User: The target is sperm flagellar protein 1, with this sequence: MANRELDEESLQELYGWVDAIPLSRPKKNITRDFSDGVLAAEVVKFYFPKMVEMHNYVPANSTQQKLSNWGHLNRKVLNKLNFSIPEDMIRKIVQCTPGMVELVLLPLRQKIEEKQKQSKVSLHRCVPQFPRFQNRPARPSQRVGGG

The starting minibinder has this sequence: MSSRRLERIIRFAIRIIRRVIREIRRLIRRIRNAGNGSRGERRRERRYLRQLISNLRVLEQFLRFLLREYAEQQQ

Co-folded model of the target and the binder:
């Protein structure tokens, strides 16, 4: 019962995190809006401005340009976060396959938070007591669940 | 990465995998029950099935990655 809600909570946490970041385009359909890779680059740019050169990412409607954006991000930026997206997954994201971009954004968020802790530059761990969703006792009370 | 957050991501990946498997089962059932009409319809159905199987393979590979991260975090 509660386990069903845990999956929902993870998505709501992700969507809240994305909504808090000032992005150049409306965040109405995460699958479509992130399909060209530009918003993902903006997310990383928001936290690590020196890691991302936005001129390398061109807003795109063509599959070829979308693959280029994601590929460049993967090689030049995500690699520095100790994160890499399989090429086949990039293709599914570009094709707007439901759920694929969330599967990338969830661990991307984790890697960003890890790098922030390492640098200690940021008092912007503005959601470190996360999860607030959270009012549920997220509860490890049961056993090993929830770590 | 916290163990709790990684566990949630793993659960989400499994939910997507289960949805893809259900769709594969629906499609196979439709193919079995159909008087499949035209050659074009059969071709579209086969392409969609290949796409779903491809999605499942990508999801399984990603789930394996997440499970390795989870095991390492337990250390």
């Amino acid at each position: 019962m509660a386990n069903r809600e845990l999956d929902e909570e993870s998505l709501q946490e992700l969507y809240g995190w994305v909504d808090a970041i000032p992005l150049s385009r409306p965040k109405k359909n995460i699958t479509r809006d992130f399909s060209d890779g530009v918003l993902a680059a903006e997310v990383v740019k928001f936290y690590f401005p020196k890691m991302v050169e936005m001129h390398n990412y061109v807003p795109a409607n063509s599959t070829q340009q979308k693959l280029s954006n994601w590929g460049h991000l993967n090689r030049k930026v995500l690699n520095k976060l100790n994160f890499s997206i399989p090429e086949d997954m990039i293709r599914k994201i570009v094709q707007c396959t439901p759920g694929m971009v969330e599967l990338v954004l969830l661990p991307l968020r984790q890697k960003i938070e890890e790098k922030q802790k390492q640098s200690k530059v940021s008092l912007h761990r503005c959601v470190p007591q996360f999860p607030r969703f959270q009012n549920r006792p997220a509860r490890p009370s049961q056993r090993v669940g929830g770590g | 990465m916290s163990s709790r957050r990684l566990e949630r991501i793993i659960r989400f990946a499994i939910r997507i995998i289960r949805r893809v498997i259900r769709e594969i089962r629906r499609l196979i059932r439709r193919i079995r029950n159909a008087g499949n009409g035209s050659r074009g319809e059969r071709r579209r159905e086969r392409r969609y099935l290949r796409q779903l199987i491809s999605n499942l393979r990508v999801l399984e590979q990603f789930l394996r990655f997440l499970l390795r991260e989870y095991a390492e975090q337990q250390q």

Where do they meet?

Advisor: The structures here are computed, so every effect on binding is a prediction rather than a measurement. The binder's first helix lays Ile9, Phe12 and Ile16 along the target stretch from Gly99 to Pro107. Its second helix covers target Asp88, Met89, Lys92, Met100 and Leu103. Each variant mutates the reference, meaning the best binder so far, and is compared with it.

User: Hypothetically, would p.Ile9Tyr with p.Glu69Lys make binding worse or better?

Advisor: Binder Ile9 rests against target Leu106 and Pro107, while Glu69, on the second helix, grazes target Lys111. Far worse, by prediction. No reliable binding arrangement emerges. Tyrosine may be too bulky here, though the charge reversal could also contribute.

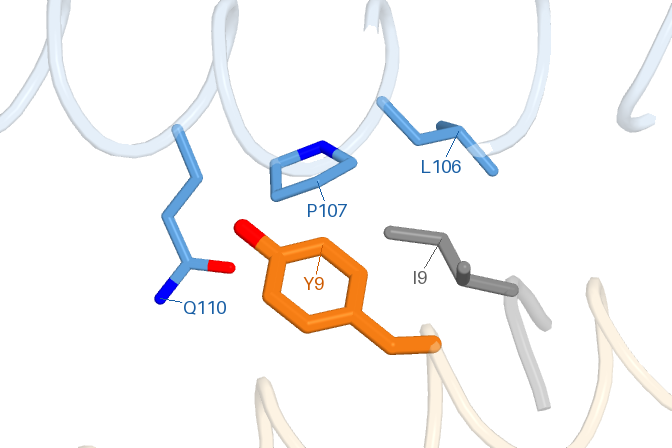
The p.Ile9Tyr site, with the old side chain gray, the new one orange, and target Leu106, Pro107 and Gln110 blue. Dashes in these pictures mark polar contacts in a single prediction; the discussion ignores those that don't recur across predictions.

User: In your view, is p.Asn55His with p.Phe62Ala a gain or a loss?

Advisor: On the binder's second helix, Asn55 hydrogen-bonds to target Lys92, and Phe62 covers target Met89 and Leu103. Seemingly a large loss in predicted binding. The variant cannot be placed with confidence. Alanine probably leaves hydrophobic surface uncovered, and histidine may not preserve the hydrogen bond.

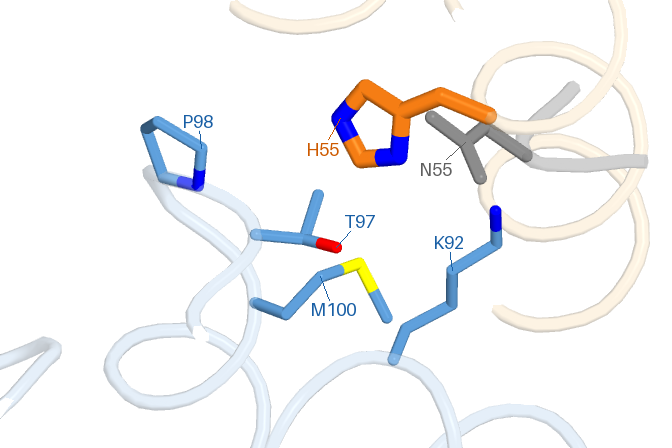
The p.Asn55His site with target Lys92, Thr97, Pro98 and Met100.

User: Is binding enhanced by p.Ser2Leu with p.Asn55Ile?

Advisor: Binder Ser2, in the opening loop, brushes target Gln110, and Asn55 bonds to target Lys92. No, predicted binding is greatly diminished. The new contacts are uncertain, but isoleucine's side chain cannot hydrogen-bond, which is one plausible cost.

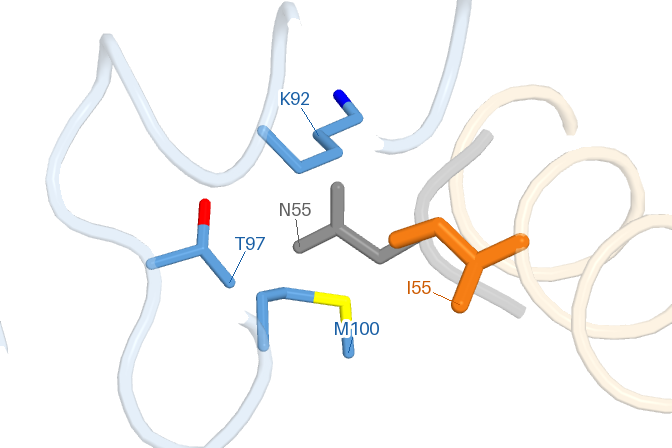
The p.Asn55Ile site with target Lys92, Thr97 and Met100.

User: Can p.Arg5Lys with p.Asn55Leu out-bind the reference?

Advisor: Binder Arg5, on the first helix, hydrogen-bonds to target Gln110 and forms a salt bridge with target Glu113, but lies near the target's positive Arg109. Binder Asn55 holds target Lys92. No, the variant is predicted to fall short, with no dependable fit. Lysine retains the potentially repulsive charge while leucine gives up a polar group, and either mutation could be responsible.

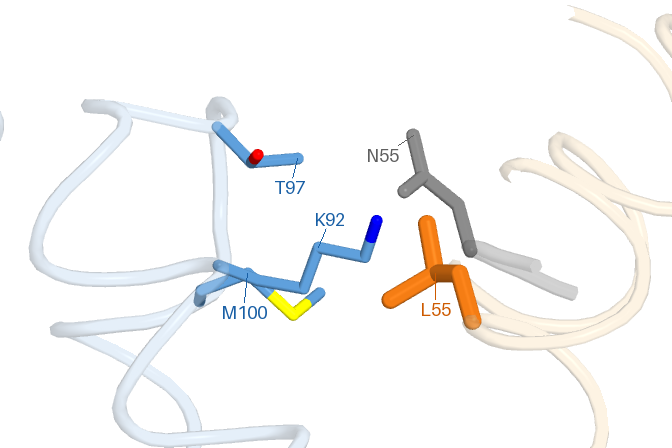
The p.Asn55Leu site with target Lys92, Thr97 and Met100.

User: Is p.Val58Arg with p.Phe62Met likely to be harmful?

Advisor: Binder Val58 nestles against target Asp88, Met89 and Lys92, and Phe62, a turn later, meets target Met89 and Leu103. Yes, it is predicted to be very harmful. No convincing complex forms. Arginine may crowd the site and repel target Lys92, while methionine lacks the ring's broad packing face.

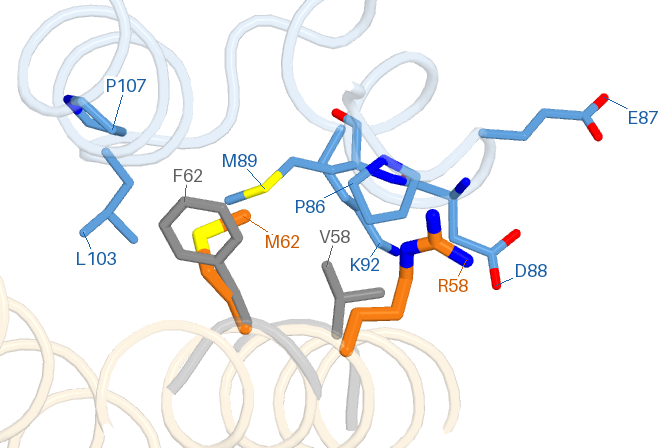
The p.Val58Arg and p.Phe62Met variant overlaid on the reference pose, with target Asp88, Met89, Lys92 and Leu103.

User: Would p.Ile16Val with p.Asn55Asp make this binder worse or better?

Advisor: Binder Ile16 contacts target Gly99 and Leu103, and Asn55 bonds to target Lys92. Neither better nor worse, as modelled, so the reference stays. Val16 only skims target Pro98 and Gly99. Asp55 forms a salt bridge with target Lys92 and touches target Met100, while binder Met1 gains contact with target Glu114. The new charge pair may offset the reduced packing.

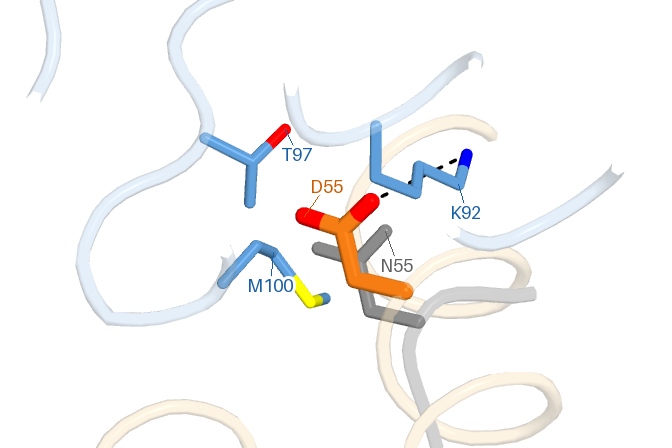
The p.Asn55Asp site with target Lys92, Thr97 and Met100.

User: Is p.Arg5Lys with p.Arg19Leu a gain or a loss?

Advisor: Binder Arg5 engages target Gln110 and Glu113, whereas Arg19, further along the helix, has no lasting partner. Seemingly a loss, according to the prediction, and the binder's placement is unclear. Both variants containing Lys5 fare worse, which casts suspicion on lysine without isolating it.

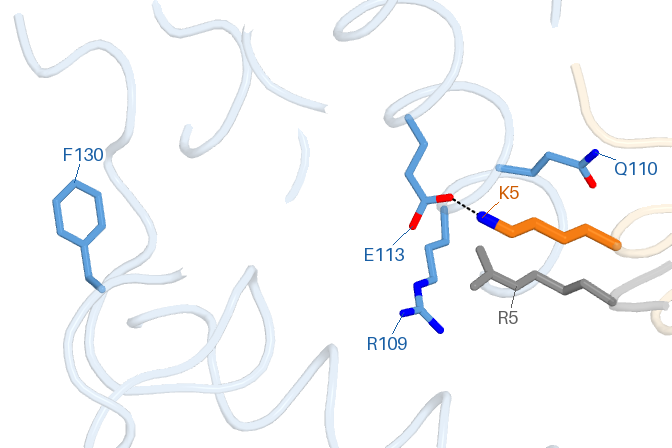
The p.Arg5Lys site with target Arg109, Gln110 and Glu113.

User: Does p.Arg4Ala with p.Phe12Lys enhance binding?

Advisor: On the binder's first helix, Arg4 makes no consistent contact, but Phe12 sits among target Leu11, Glu102, Leu103 and Leu106. No, computed binding is diminished. There is no trustworthy arrangement to inspect, but trading an aromatic ring for a charge among leucines is probably costly.

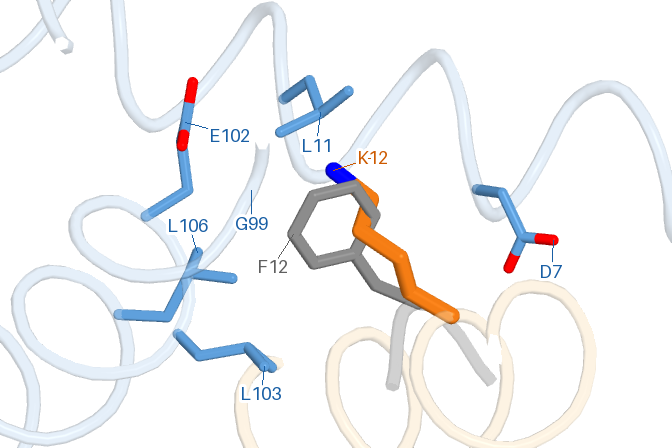
The p.Phe12Lys site overlaid on the reference pose, with target Leu11, Glu102, Leu103 and Leu106.

User: Can p.Ala13Thr with p.Leu27Val out-bind the reference?

Advisor: Both lie on the binder's first helix, where Ala13 lightly touches target Leu103 and Leu27 has no regular target partner. No, it falls short in the prediction. The binder finds no clear position, and such sparse original contacts do not explain why.

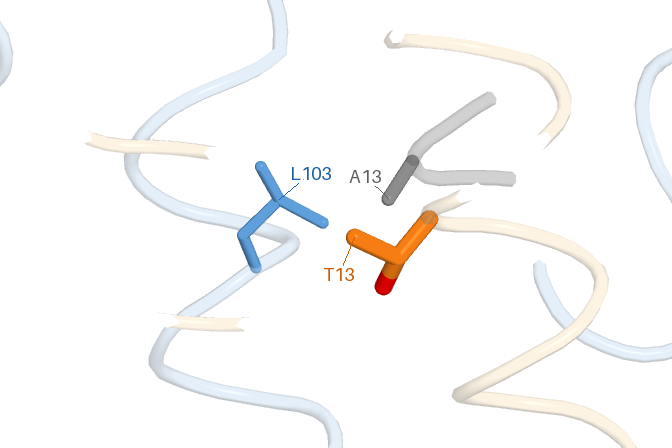
The p.Ala13Thr site with target Leu103.

User: Is p.Ser3Thr with p.Val58His likely to harm binding?

Advisor: Binder Ser3, early in the first helix, holds nothing steadily, while Val58 fits against target Asp88, Met89 and Lys92. Yes, severe harm is expected. The modelled complex is uncertain, possibly because histidine's ring does not fit where the compact valine does.

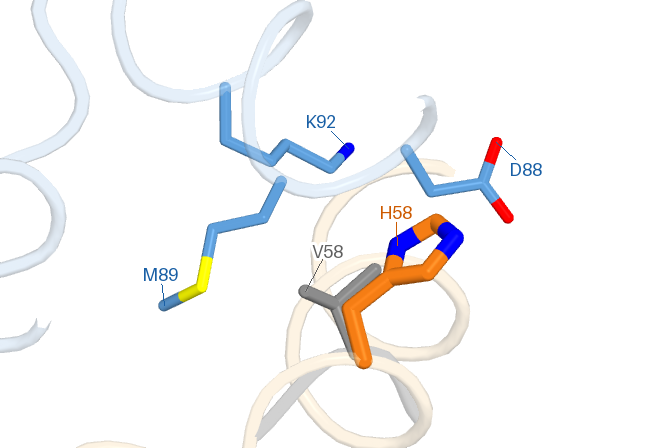
The p.Val58His site overlaid on the reference pose, with target Asp88, Met89 and Lys92.

User: Hypothetically, would p.Ile9Phe with p.Arg19Tyr bind worse or better?

Advisor: Binder Ile9 leans on target Leu106 and Pro107, and Arg19 has no stable contact. Much worse, the prediction says, with no well-defined interface. Both aromatic replacements at position 9 accompany large losses, suggesting limited room, although each comes with a second mutation.

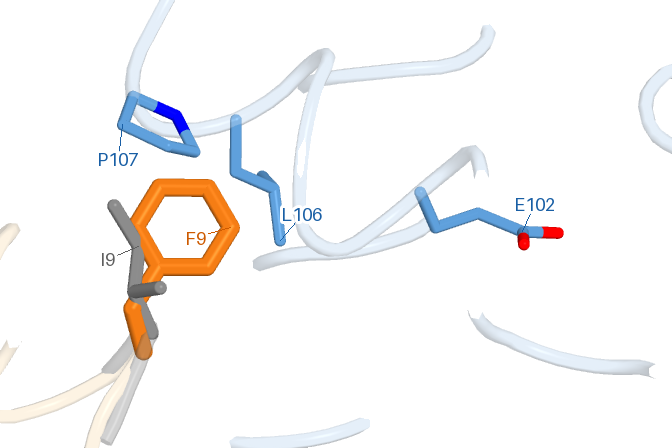
The p.Ile9Phe site overlaid on the reference pose, with target Glu102, Leu106 and Pro107.

User: Would you call p.Ile16Ala with p.Asn55Leu a gain or a loss?

Advisor: Binder Ile16 lies over target Gly99 and Leu103, and Asn55 hydrogen-bonds to target Lys92. Seemingly a heavy loss in computed binding. The new contacts cannot be assigned, but removing hydrophobic bulk from one helix and a polar group from the other may loosen both.

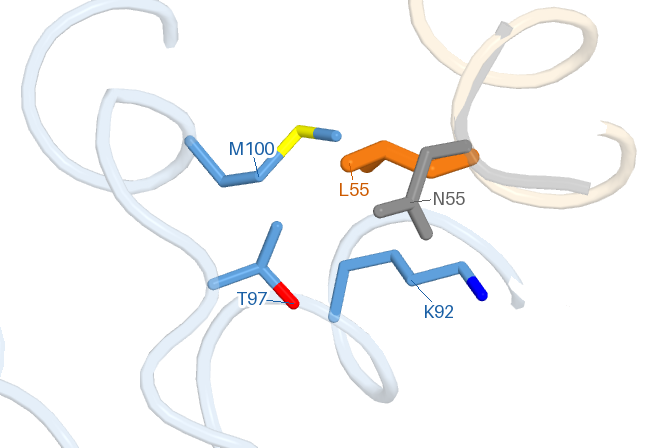
The p.Asn55Leu site overlaid on the reference pose, with target Lys92, Thr97 and Met100.

User: Is binding enhanced by p.Ser54Tyr with p.Phe62Tyr?

Advisor: On the binder's second helix, Ser54 hydrogen-bonds to target Lys92, and Phe62 presses against target Met89 and Leu103. No, it is predicted to be sharply diminished, and no reliable fit appears. Tyr54 may be too long to keep serine's bond, while Tyr62 would bring a hydroxyl into a greasy patch.

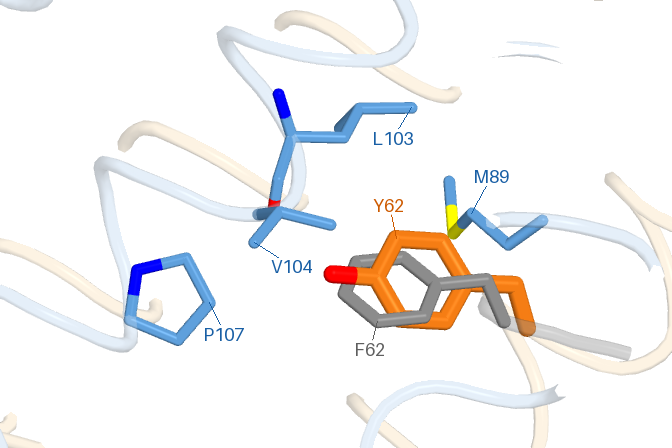
The p.Phe62Tyr site overlaid on the reference pose, with target Met89, Leu103, Val104 and Pro107.

User: Can p.Ser54Thr with p.Val58Leu out-bind the reference?

Advisor: Binder Ser54 and Val58 both meet target Lys92, with the valine also touching target Asp88 and Met89. No, it is predicted to fall far short. Its position on the target is unresolved. Each mutation adds just one carbon, so this part of the interface may be very sensitive to shape.

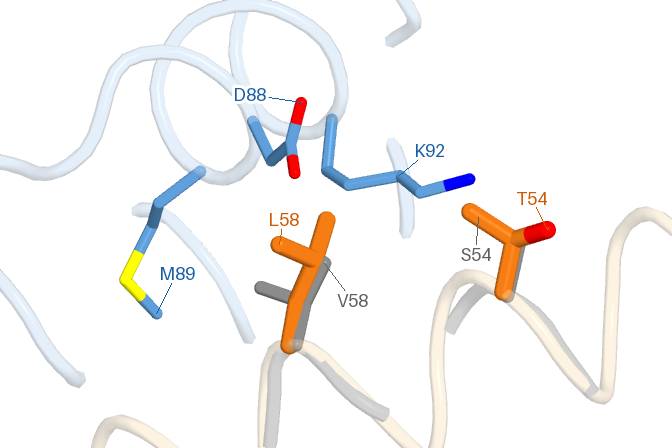
The p.Val58Leu and p.Ser54Thr variant overlaid on the reference pose, with target Asp88, Met89 and Lys92.

User: Is p.Arg5Glu with p.Glu23Asp likely to be harmful?

Advisor: Binder Arg5 bonds to target Gln110 and Glu113 while lying near target Arg109. Glu23, on the same binder helix, lacks a steady partner. No, it is predicted to be highly beneficial, and this variant becomes the reference. Glu5 rests against target Gln110 without the former hydrogen bond or salt bridge, and Asp23 remains unengaged. Relief of repulsion from target Arg109 is a plausible reason, though the mutations are not separated.

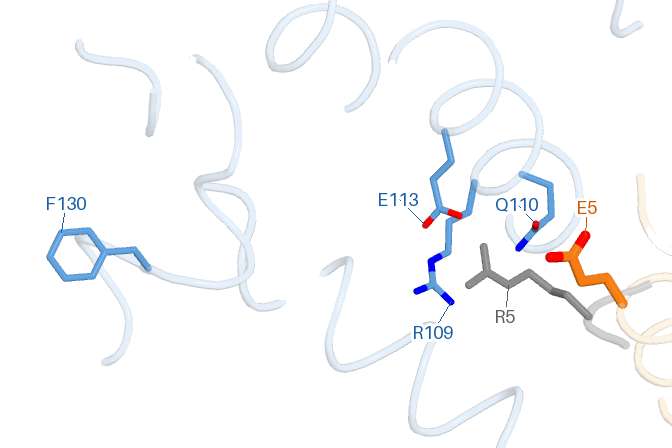
The p.Arg5Glu site with target Arg109, Gln110 and Glu113.

User: Would adding p.Arg8Lys and p.Arg64Gln make binding worse or better?

Advisor: In this reference, first-helix Arg8 hydrogen-bonds to target Ser10 and forms a salt bridge with target Glu13. Second-helix Arg64 has no persistent contact. Better, as modelled, so both mutations carry forward. Lys8 merely brushes target Ser10, and Gln64 gains no partner, leaving the improvement unexplained by contacts.

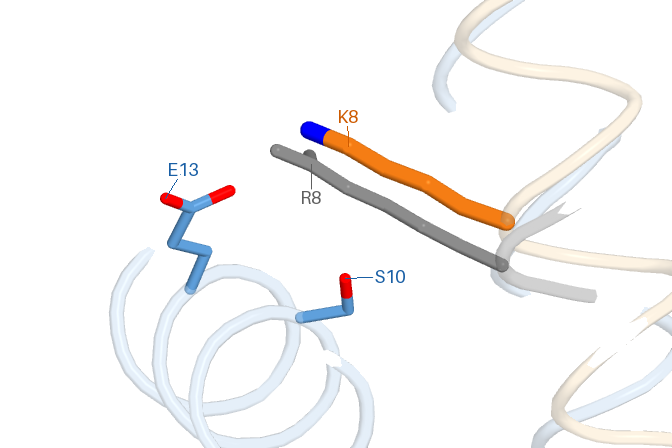
The p.Arg8Lys site with target Ser10 and Glu13.

User: Is p.Arg15Ser with p.Val58Ala a gain or a loss, in your view?

Advisor: Binder Arg15, on the first helix, touches target Asp7 and pairs with target Glu8, though target Arg4 is nearby. Binder Val58 meets target Asp88, Met89 and Lys92. Seemingly a large predicted loss. Ser15 hydrogen-bonds to target Asp7 but loses the salt bridge, and Ala58 no longer reaches target Met89. These losses probably outweigh a new contact between binder Arg11 and target Leu6.

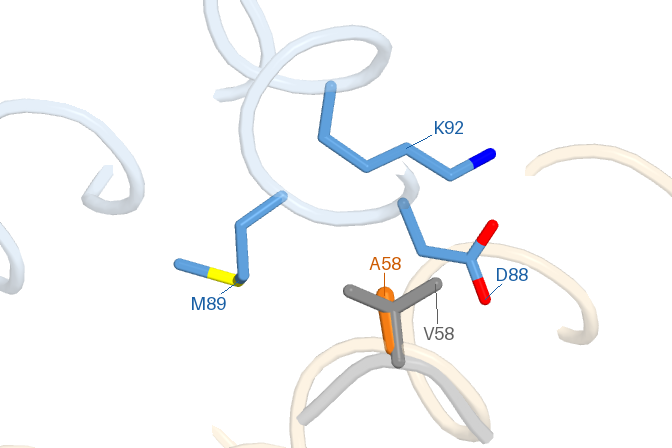
The p.Val58Ala site with target Asp88, Met89 and Lys92.

User: Does p.Ile16Val with p.Phe65Val enhance binding?

Advisor: Binder Ile16 contacts target Gly99 and Leu103, while second-helix Phe65 has no steady hold on the target. Yes, predicted binding is enhanced, making this the reference. Val16 only grazes target Pro98 and Gly99, and Val65 stays unengaged, so the contacts offer no clear cause. Val16 also appears in the earlier tie, but never alone.

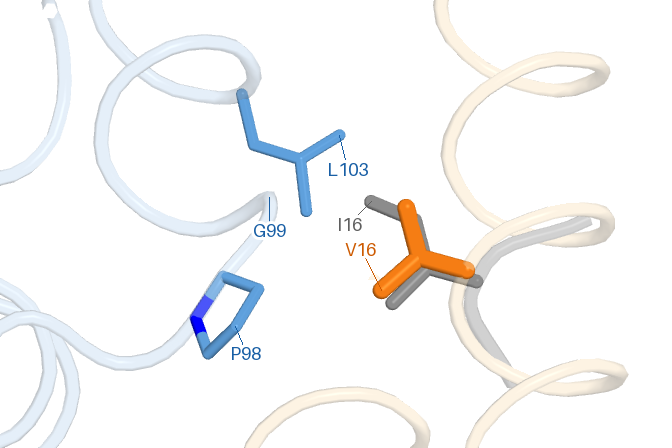
The p.Ile16Val site with target Pro98, Gly99 and Leu103.

User: Can p.Ala13Asp with p.Arg15His out-bind that reference?

Advisor: Binder Ala13 skims target Leu103, and Arg15 now forms salt bridges with target Asp7 and Glu8. No, it roughly ties in the prediction, so neither mutation is kept. Asp13 lies against target Leu103, and His15 touches target Asp7 without either bridge. New contacts from binder Phe12 to target Gly99 and binder Val58 to target Met100 may compensate.

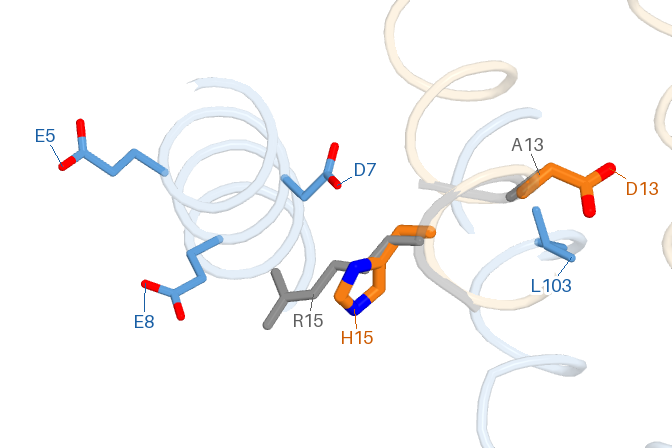
The p.Arg15His and p.Ala13Asp sites with target Asp7, Glu8 and Leu103.

User: Which design is best overall?

Advisor: The one carrying p.Arg5Glu, p.Arg8Lys, p.Ile16Val, p.Glu23Asp, p.Arg64Gln and p.Phe65Val. It has a confidently modelled interface and is predicted to bind far better than the start.

Its sequence is: MSSRELEKIIRFAIRVIRRVIRDIRRLIRRIRNAGNGSRGERRRERRYLRQLISNLRVLEQFLQVLLREYAEQQQ

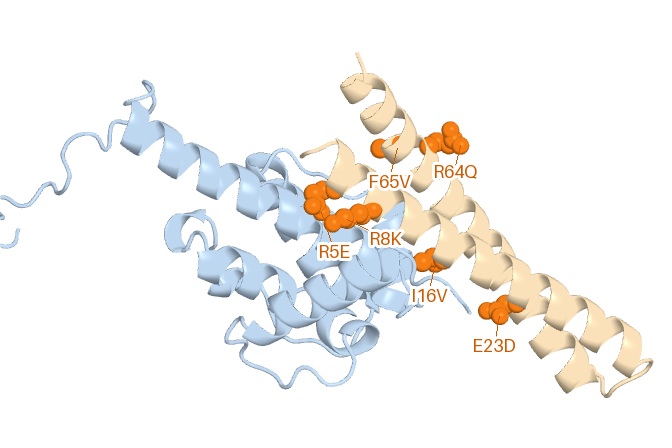
The final complex, with the target pale blue, the binder pale orange and the side chains that differ from the start as orange spheres.

User: What does this target want from a binder?

Advisor: The predictions favor a closely fitted hydrophobic center. Binder Ile9 supplies a branched side chain for target Leu106 and Pro107, Phe12 a ring for target Leu11, Leu103 and Leu106, and Phe62 another for target Pro86, Met89 and Leu103. Binder Leu59 covers target Met100, and compact Val58 meets target Met89.

Around that center, they favor small polar groups at binder positions 54 and 55 for target Lys92, and glutamate at position 5 near target Arg109 and Gln110. Binder Arg15 complements target Asp7 and Glu8, although a variant with histidine there ties.

They disfavor variants with aromatics at binder position 9, a positive charge at 5, aliphatic residues or histidine at 55, extra bulk at 54, a larger or smaller residue at 58, or a replacement for Phe12 or Phe62. Because every variant pairs two mutations, each of these preferences remains an inference.